# A nanobody on the helices of CHCHD7

The starting design is a nanobody that rests all three CDR loops against a largely helical surface of its target, coiled-coil-helix-coiled-coil-helix domain-containing protein 7 (CHCHD7). All structures and effects on binding here are computed predictions, with nothing measured.

Target sequence: MSRNVQRLRDHDTNPCLAETDASRQCMDDNNYRKDMCASYFLKYKNCRKFWHAIMIQRRRDDVKPNMPTADERENILKSIGGTPY

Starting nanobody: QVQLVESGGGLVQAGDSLRLSCAASGRRSLIFSAGWFRQALGKEREFVAVIDLIFDDTYYTDSVKGRFTISRDNAKNTVYLQMNSLKPEDTAVYYCARSTNYFKYAYRNKEVYDYWGQGTQVTVSS

A model of the two together, with the target as the first chain:
Amino acid sequence: MSRNVQRLRDHDTNPCLAETDASRQCMDDNNYRKDMCASYFLKYKNCRKFWHAIMIQRRRDDVKPNMPTADERENILKSIGGTPY
Amino acid sequence: QVQLVESGGGLVQAGDSLRLSCAASGRRSLIFSAGWFRQALGKEREFVAVIDLIFDDTYYTDSVKGRFTISRDNAKNTVYLQMNSLKPEDTAVYYCARSTNYFKYAYRNKEVYDYWGQGTQVTVSS
Repeated sequence: MSRNVQRLRDHDTNPCLAETDASRQCMDDNNYRKDMCASYFLKYKNCRKFWHAIMIQRRRDDVKPNMPTADERENILKSIGGTPY
Repeated sequence: QVQLVESGGGLVQAGDSLRLSCAASGRRSLIFSAGWFRQALGKEREFVAVIDLIFDDTYYTDSVKGRFTISRDNAKNTVYLQMNSLKPEDTAVYYCARSTNYFKYAYRNKEVYDYWGQGTQVTVSS
């Protein structure tokens, strides 16, 4: 119960949880060879950069929460035609 | 909601430099791109430069590559165009623009930009 609640809270505050998990899964599947997982690391980096930029704009505009919730993030991605990372 | 004000234009001689600024106020929308366009007398407004405000990628029209640099200052909510080695053919009214939509390849099209400044004149004498 508490572990599931922690993961749900992490999803609301960690916009790149899926990308983190995909990168870890790739490394696990490829005997920890980083060269086999470069595209996953790039996706994670771009995910972090994208949502950090959004958070900064929201903070500047005094929009709370500064990091969009999971539902807000889904709406933002829909409005721009899909995931840009 | 977003208001854009250009500054830094003027009359200079060929070979000189100018730095244009575009300050934004009144934000209530997410902004994904900031660009510069210019319009010479008797011509249509044309693309000059754009910066992706998320990933910092920059793109330029061919005639200004290597001479112009677009940049930003997040703290001042301002976008700049540094114009070096100016030529008489750079003479135009320069407009800044910003977009609330994310676009990967349509940045040259003025119609994808939602907010525009009033323009600042740049005149380069020979």

Residues are numbered sequentially along each chain rather than by an antibody scheme, and belong to the binder unless assigned to the target.

In CDR1, Leu30 lies against target Ile54, Gln57 and Ile76, the Ile31 backbone hydrogen-bonds to target Gln57, and Phe32 meets target Phe50, Ile54 and Ile80. In CDR2, binder Ile54 touches target Phe50 and Ala53, while Phe55 rests on target Asn46, Lys49 and Phe50. Tyr102 in CDR3 covers target Ile80 and Pro84, and framework Asn77 hydrogen-bonds to target Arg60.

Each round is compared with the baseline, the best design so far.

## The loops around target Phe50

Problem: In round 1, does the Arg27→Glu, Ser29→Leu, Phe55→Glu variant show enhanced predicted affinity over the baseline?

Solution: No, greatly diminished, with no reliable pose. Arg27 and Ser29 only graze the target, so losing the Phe55 ring is the likeliest cause. Glutamate could pair with target Lys49 but offers little nonpolar surface.

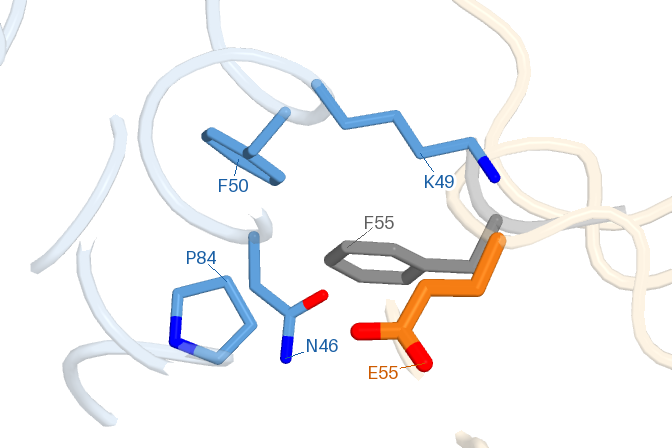
Phe55→Glu overlaid on the baseline pose near target Asn46, Lys49 and Phe50, with the old side chain gray, the new one orange and target residues blue. These views use one predicted model apiece and draw its polar contacts as dashes; only those that persist from model to model count as bonds in the text.

Problem: Is round 2's Ile31→Tyr, Ile54→Tyr, Phe55→Tyr variant a stronger or weaker predicted binder?

Solution: Much weaker, and its placement is uncertain. Tyrosine at binder position 54 may crowd target Phe50 and Ala53, though any of the three mutations could be responsible.

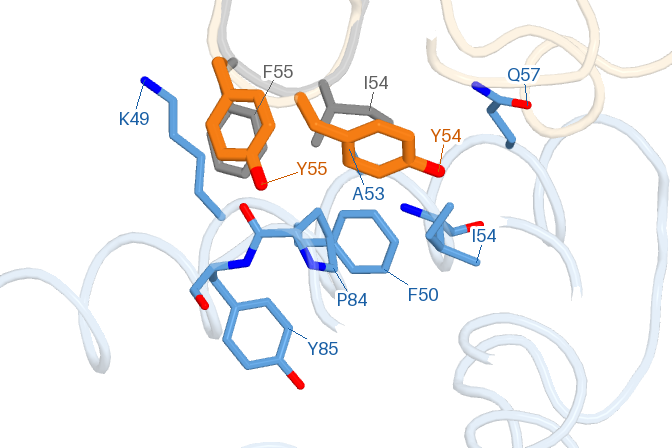
Phe55→Tyr and Ile54→Tyr overlaid on the baseline pose near target Lys49, Phe50 and Ala53.

Problem: With Leu30→His, Leu53→Phe and Phe55→Pro, would round 3's variant be expected to bind more weakly or more strongly?

Solution: Far more weakly, most likely; it docks unconvincingly. Leu53 only brushes target Ala53, but histidine brings polarity toward the target's isoleucines, and proline removes an aromatic ring while constraining CDR2.

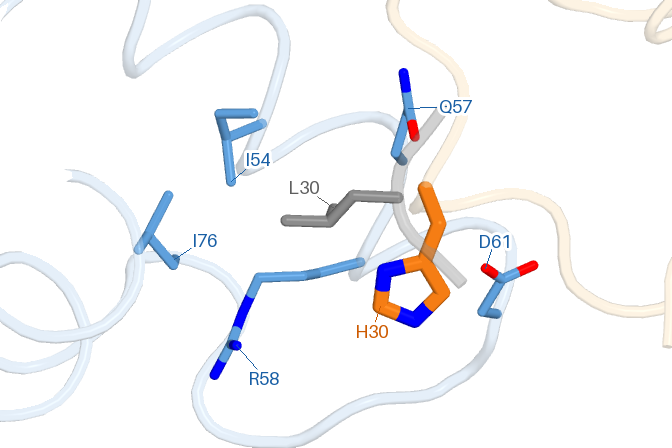
Leu30→His overlaid on the baseline pose near target Ile54, Gln57 and Ile76.

Problem: What do round 4's Phe32→Gln, Phe55→Tyr and Tyr102→His do to predicted affinity?

Solution: They lower it sharply, leaving no dependable pose. Phe32 and Tyr102 both cover target Ile80, and their more polar replacements probably suit that greasy surface poorly.

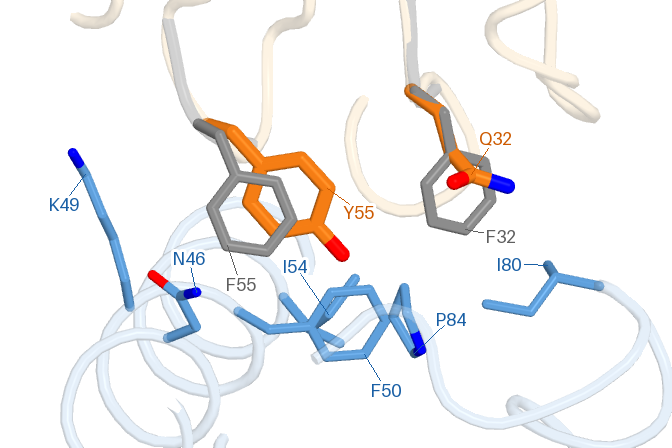
Phe55→Tyr and Phe32→Gln overlaid on the baseline pose near target Lys49, Phe50 and Ile80.

Problem: Would passing over round 5's Leu30→Lys, Phe55→Asp and Tyr102→Arg mean missing a better binder?

Solution: No, predicted binding declines steeply and the pose is unresolved. Three largely nonpolar contacts receive charged groups, which are costly to bury without a partner.

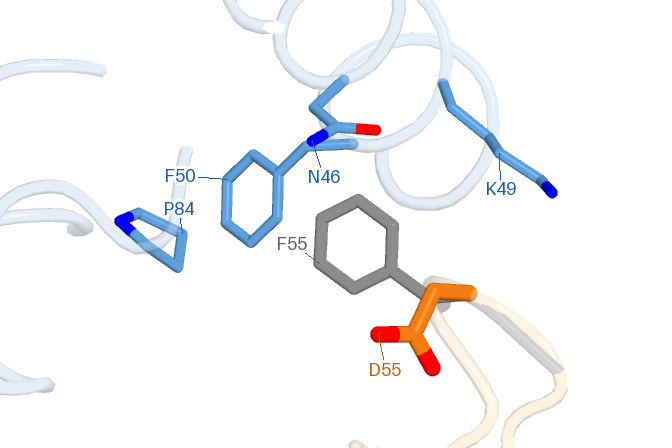
Phe55→Asp overlaid on the baseline pose near target Asn46, Lys49 and Phe50.

Problem: Does round 6's Phe55→Trp, Tyr102→Asp variant show enhanced modelled affinity?

Solution: No, much diminished, with no trustworthy placement. Tryptophan stays aromatic but may be too bulky beside target Lys49, while aspartate cannot cover target Ile80 and Pro84 as tyrosine does. Either could explain the loss.

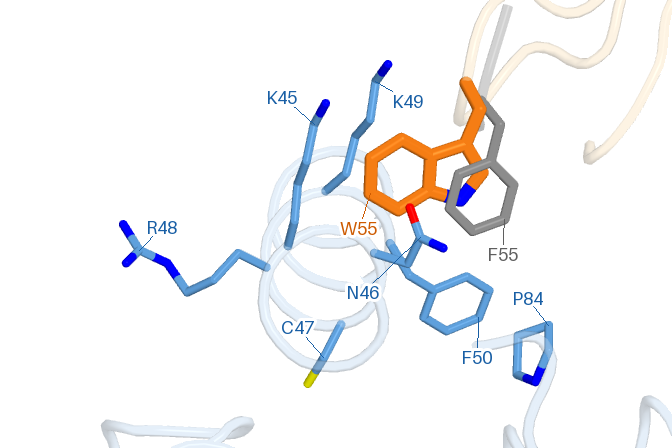
Phe55→Trp overlaid on the baseline pose near target Asn46, Lys49 and Phe50.

Problem: Is round 7's Leu30→Gly, Phe32→Leu, Ile54→Leu variant predicted to be stronger or weaker?

Solution: Far weaker, without a settled pose. Glycine removes the side chain touching target Ile76, and both new leucines change the shapes presented to target Phe50. Fit may matter as much as hydrophobicity.

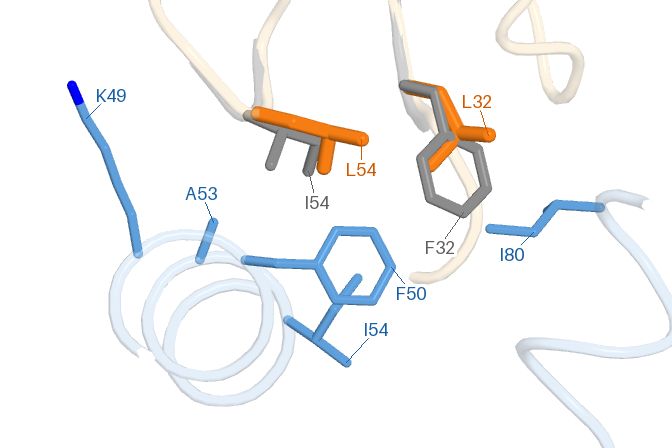
Ile54→Leu and Phe32→Leu overlaid on the baseline pose near target Phe50, Ala53 and Ile80.

## CDR3 and its neighbouring loops

Problem: Would round 8's Phe103→Asn, Tyr105→Asp variant be expected to bind more weakly or more strongly?

Solution: More strongly, most likely, and it becomes the baseline. Neither CDR3 position touches the target consistently before or after, so contacts do not explain the gain. An effect on loop shape is possible.

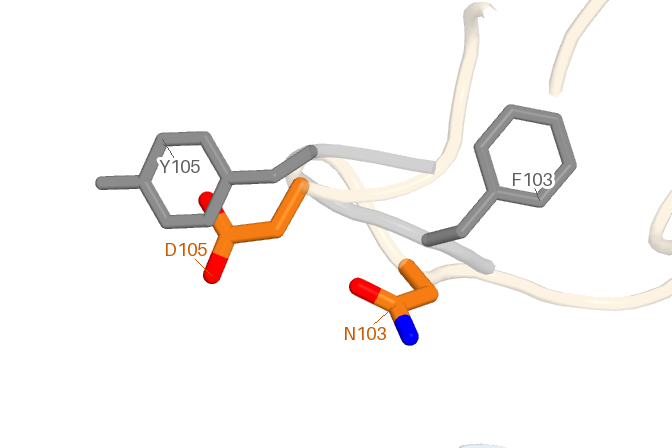
Phe103→Asn and Tyr105→Asp, with no target residue near enough to draw.

Problem: What do round 9's Ser29→Gly, Leu30→Tyr and Phe55→Val do to computed affinity?

Solution: They lower it. Tyr30 keeps contact with target Ile54 and Ile76 and hydrogen-bonds to target Arg58, while Tyr102 gains target Phe50. However, Val55 merely grazes target Lys49, Gly29 makes no steady contact, and Arg27 leaves target Asp61. The losses apparently outweigh the gains.

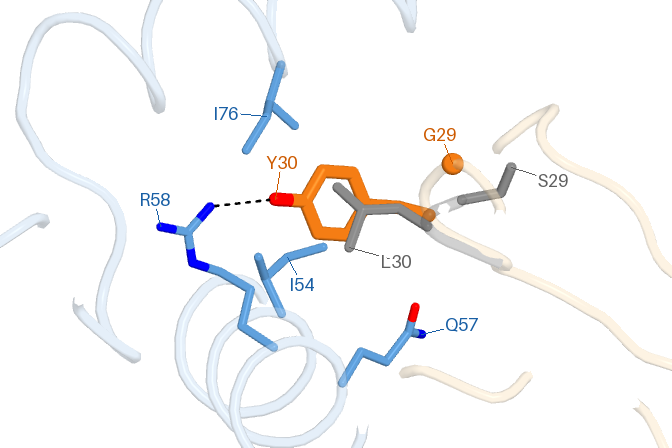
Leu30→Tyr and Ser29→Gly near target Ile54, Gln57, Arg58 and Ile76.

Problem: Would setting aside round 10's Ile31→Met, Ile54→Tyr and Tyr102→Asn mean missing a better binder?

Solution: No, predicted binding falls heavily and no clear pose emerges. Methionine could retain the backbone bond to target Gln57, so suspicion falls more on the bulky Tyr54 and the small, polar Asn102.

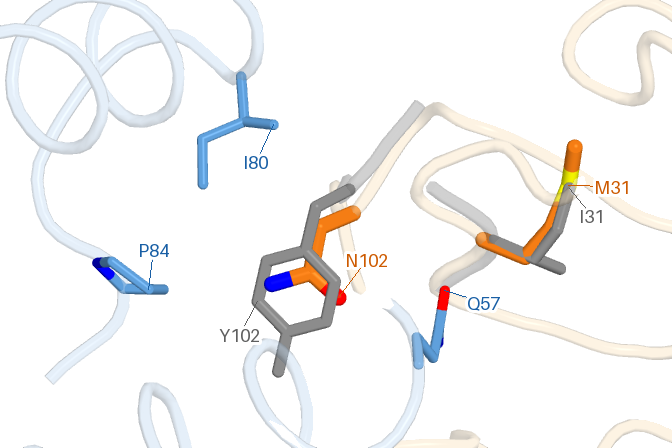
Tyr102→Asn and Ile31→Met overlaid on the baseline pose near target Gln57, Ile80 and Pro84.

## CDR1 and the surrounding contacts

Problem: Does round 11's Arg27→His, Phe32→Tyr, Ser33→Ala variant show enhanced predicted affinity?

Solution: Yes, enhanced, and all three mutations enter the baseline. Tyr32 keeps a ring against target Phe50 and Ile80 but loses target Ile54. His27 gives up target Asp61, and position 33 still makes no steady contact. The contacts leave this improvement unexplained.

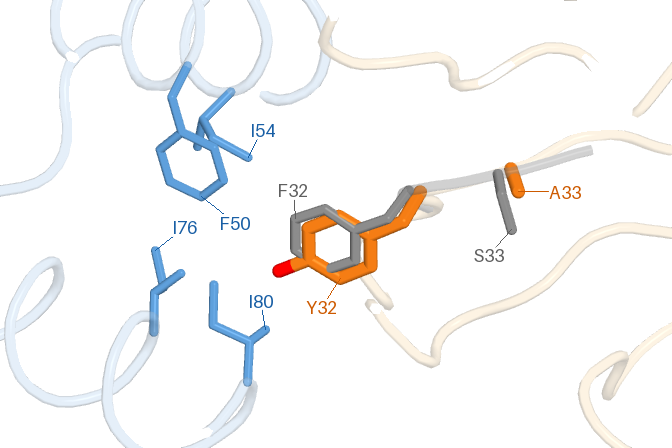
Phe32→Tyr and Ser33→Ala near target Phe50, Ile54 and Ile80.

Problem: Is round 12's Arg28→Thr, Ser29→Tyr, Glu111→Gly variant a stronger or weaker modelled binder?

Solution: Weaker, despite new contacts. Where the old residues only skim the surface, Thr28 and Tyr29 hydrogen-bond to target Asp61, and Tyr29 also to target Arg58. Leu30 trades packing on target Gln57 for a backbone bond. Position 111 has no steady contact either way, but glycine might loosen CDR3.

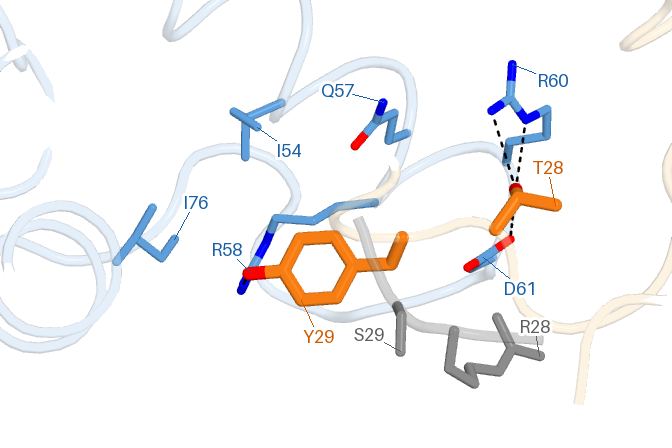
Ser29→Tyr and Arg28→Thr near target Gln57, Arg58 and Asp61, with the old binder overlaid on the new pose.

Problem: Would round 13's Arg28→His, Ile31→Leu, Tyr32→Val variant be expected to bind more weakly or more strongly?

Solution: Much more weakly, most likely. His28 gains contacts with target Asp61 and Val63, and Leu31 preserves the backbone bond. But Val32 loses target Phe50 and scarcely reaches target Ile80, while Leu30 loses its packing on target Gln57 and Ile76. The ring at 32 may help seat the whole loop.

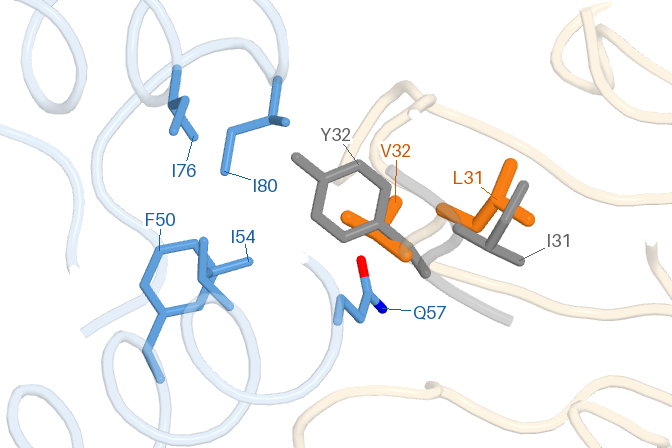
Tyr32→Val and Ile31→Leu near target Phe50, Gln57 and Ile80.

Problem: What do round 14's Tyr32→Thr, Leu53→Ile and Phe55→Ala do to predicted affinity?

Solution: They lower it greatly, and the docking becomes uncertain. Small side chains replace two rings, probably uncovering target Phe50 and Ile80 at one site and target Asn46 and Lys49 at the other.

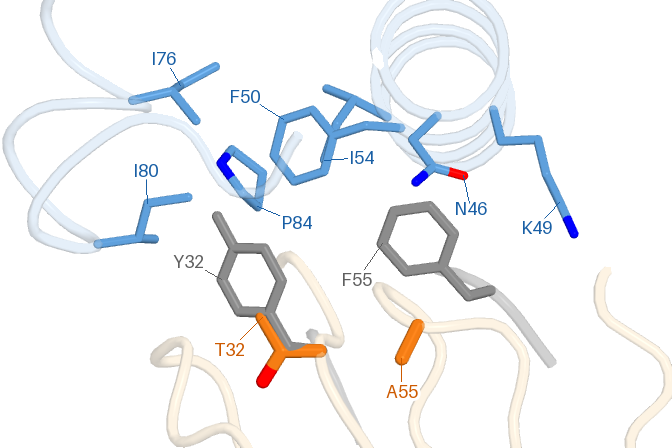
Phe55→Ala and Tyr32→Thr overlaid on the baseline pose near target Lys49, Phe50 and Ile80.

Problem: Would skipping round 15's Leu30→Ile, Phe55→Thr and Tyr102→Ile mean missing a better binder?

Solution: No, expected binding drops sharply, with no credible pose. All three replacements branch close to the backbone and may lack the reach of the leucine and rings they replace.

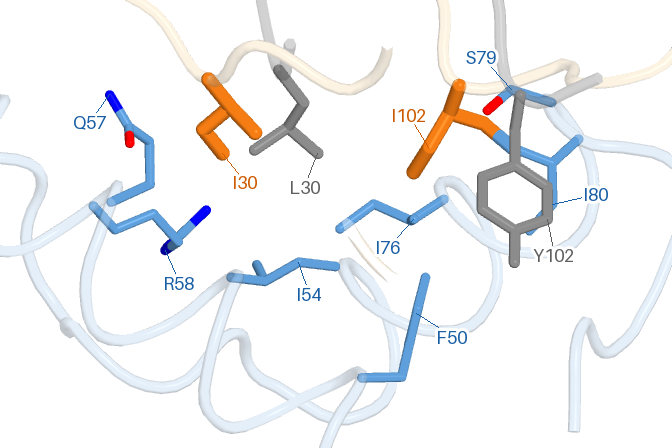
Leu30→Ile and Tyr102→Ile near target Ile54, Ile76 and Ile80.

Problem: Does round 16's Arg28→His, Leu30→Glu variant show enhanced computed affinity?

Solution: No, severely diminished, and its position is unclear. His28 is compatible with a defined pose in round 13, so the stronger suspect is glutamate's charge facing target Ile54 and Ile76.

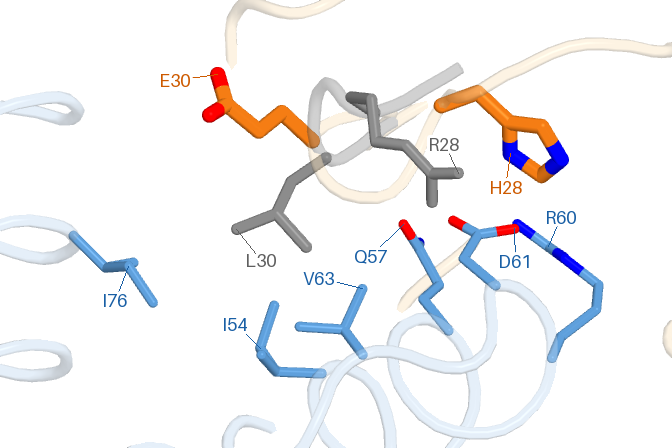
Leu30→Glu and Arg28→His overlaid on the baseline pose near target Ile54, Asp61 and Ile76.

Problem: Is round 17's His27→Arg, Arg28→Thr, Ser29→Tyr variant a stronger or weaker predicted binder?

Solution: Stronger, making it the new baseline. Thr28 hydrogen-bonds to target Gln57 and Asp61. Tyr29 lies against target Ile54 and Arg58, bonding to the latter and, through its backbone, to target Asp61. Leu30 exchanges packing on target Ile54 and Gln57 for a backbone bond to that glutamine. Phe55 regains target Phe50, although Asn77 loses its packing on target Arg60.

The same threonine and tyrosine fare worse in round 12, so context matters. Keeping Glu111, restoring Arg27 (which just brushes target Asp61), or both may make the difference.

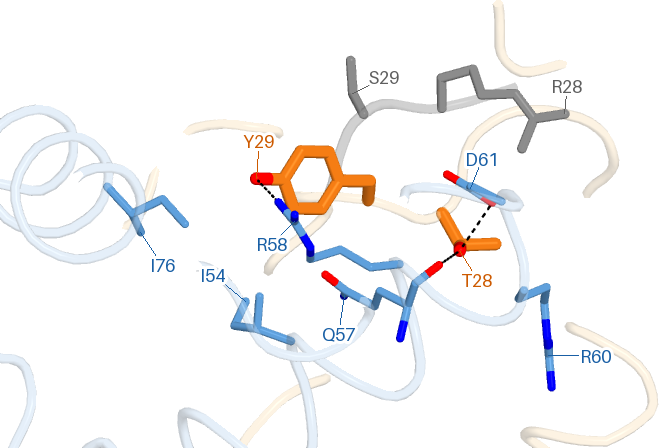
Arg28→Thr and Ser29→Tyr near target Gln57, Arg58 and Asp61, with the old binder overlaid on the new pose.

Problem: Would round 18's Tyr32→Phe, Asn103→Gly, Val112→Lys variant be expected to bind more weakly or more strongly?

Solution: More strongly, most likely, and all three mutations are kept. Phe32 meets target Phe50 and Ile80 just as tyrosine does, suggesting the hydroxyl is dispensable. Positions 103 and 112 still lack steady target contacts, so the source of the gain is unclear.

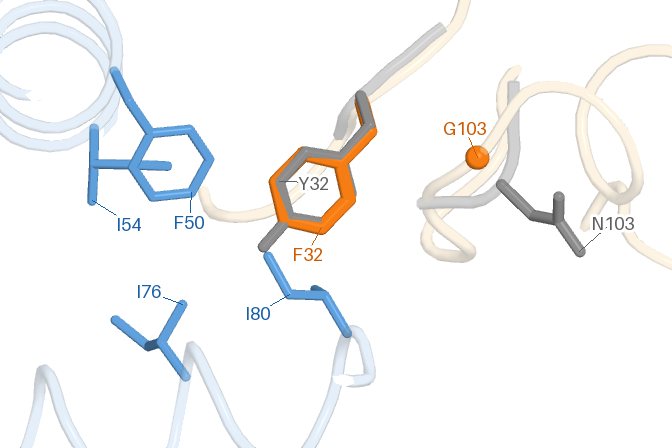
Tyr32→Phe and Asn103→Gly near target Phe50 and Ile80.

## The resulting interface

The round 18 design is the best overall, with a confidently modelled interface and far better predicted binding than the start. Its net mutations are Arg28→Thr, Ser29→Tyr, Ser33→Ala, Phe103→Gly, Tyr105→Asp and Val112→Lys.

Final nanobody: QVQLVESGGGLVQAGDSLRLSCAASGRTYLIFAAGWFRQALGKEREFVAVIDLIFDDTYYTDSVKGRFTISRDNAKNTVYLQMNSLKPEDTAVYYCARSTNYGKDAYRNKEKYDYWGQGTQVTVSS

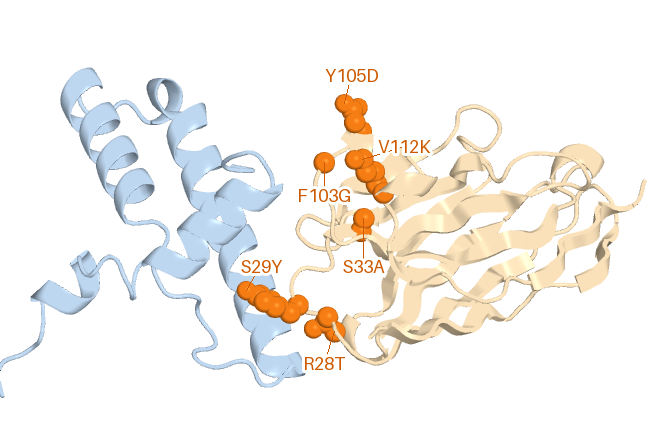
The final complex, with the target pale blue, the binder pale orange and side chains that differ from the start as orange spheres.

## What this target wants from a binder

The predictions favor close-fitting, largely nonpolar side chains over the target's hydrophobic patch. That means phenylalanine or tyrosine at binder position 32 against target Phe50 and Ile80, Leu30 against target Ile76, and binder Ile54 against target Phe50 and Ala53. Phe55 covers target Asn46, Lys49 and Phe50, and Tyr102 covers target Ile80 and Pro84.

Along target Gln57, Arg58, Arg60 and Asp61, the predictions favor hydrogen bonds. These come from a small polar Thr28 and an aromatic Tyr29, alongside Arg27 and Glu111, and from the backbones of Leu30 and Ile31 and framework Asn74. Changes at CDR3 positions that face no target residue can also accompany gains.

The predictions argue against charging, shrinking or reshaping the nonpolar contacts, even in exchange for extra hydrogen bonds. Every variant altering binder position 30, 31, 54, 55 or 102 fares worse, though always with other mutations present, so no single substitution is shown to be the cause.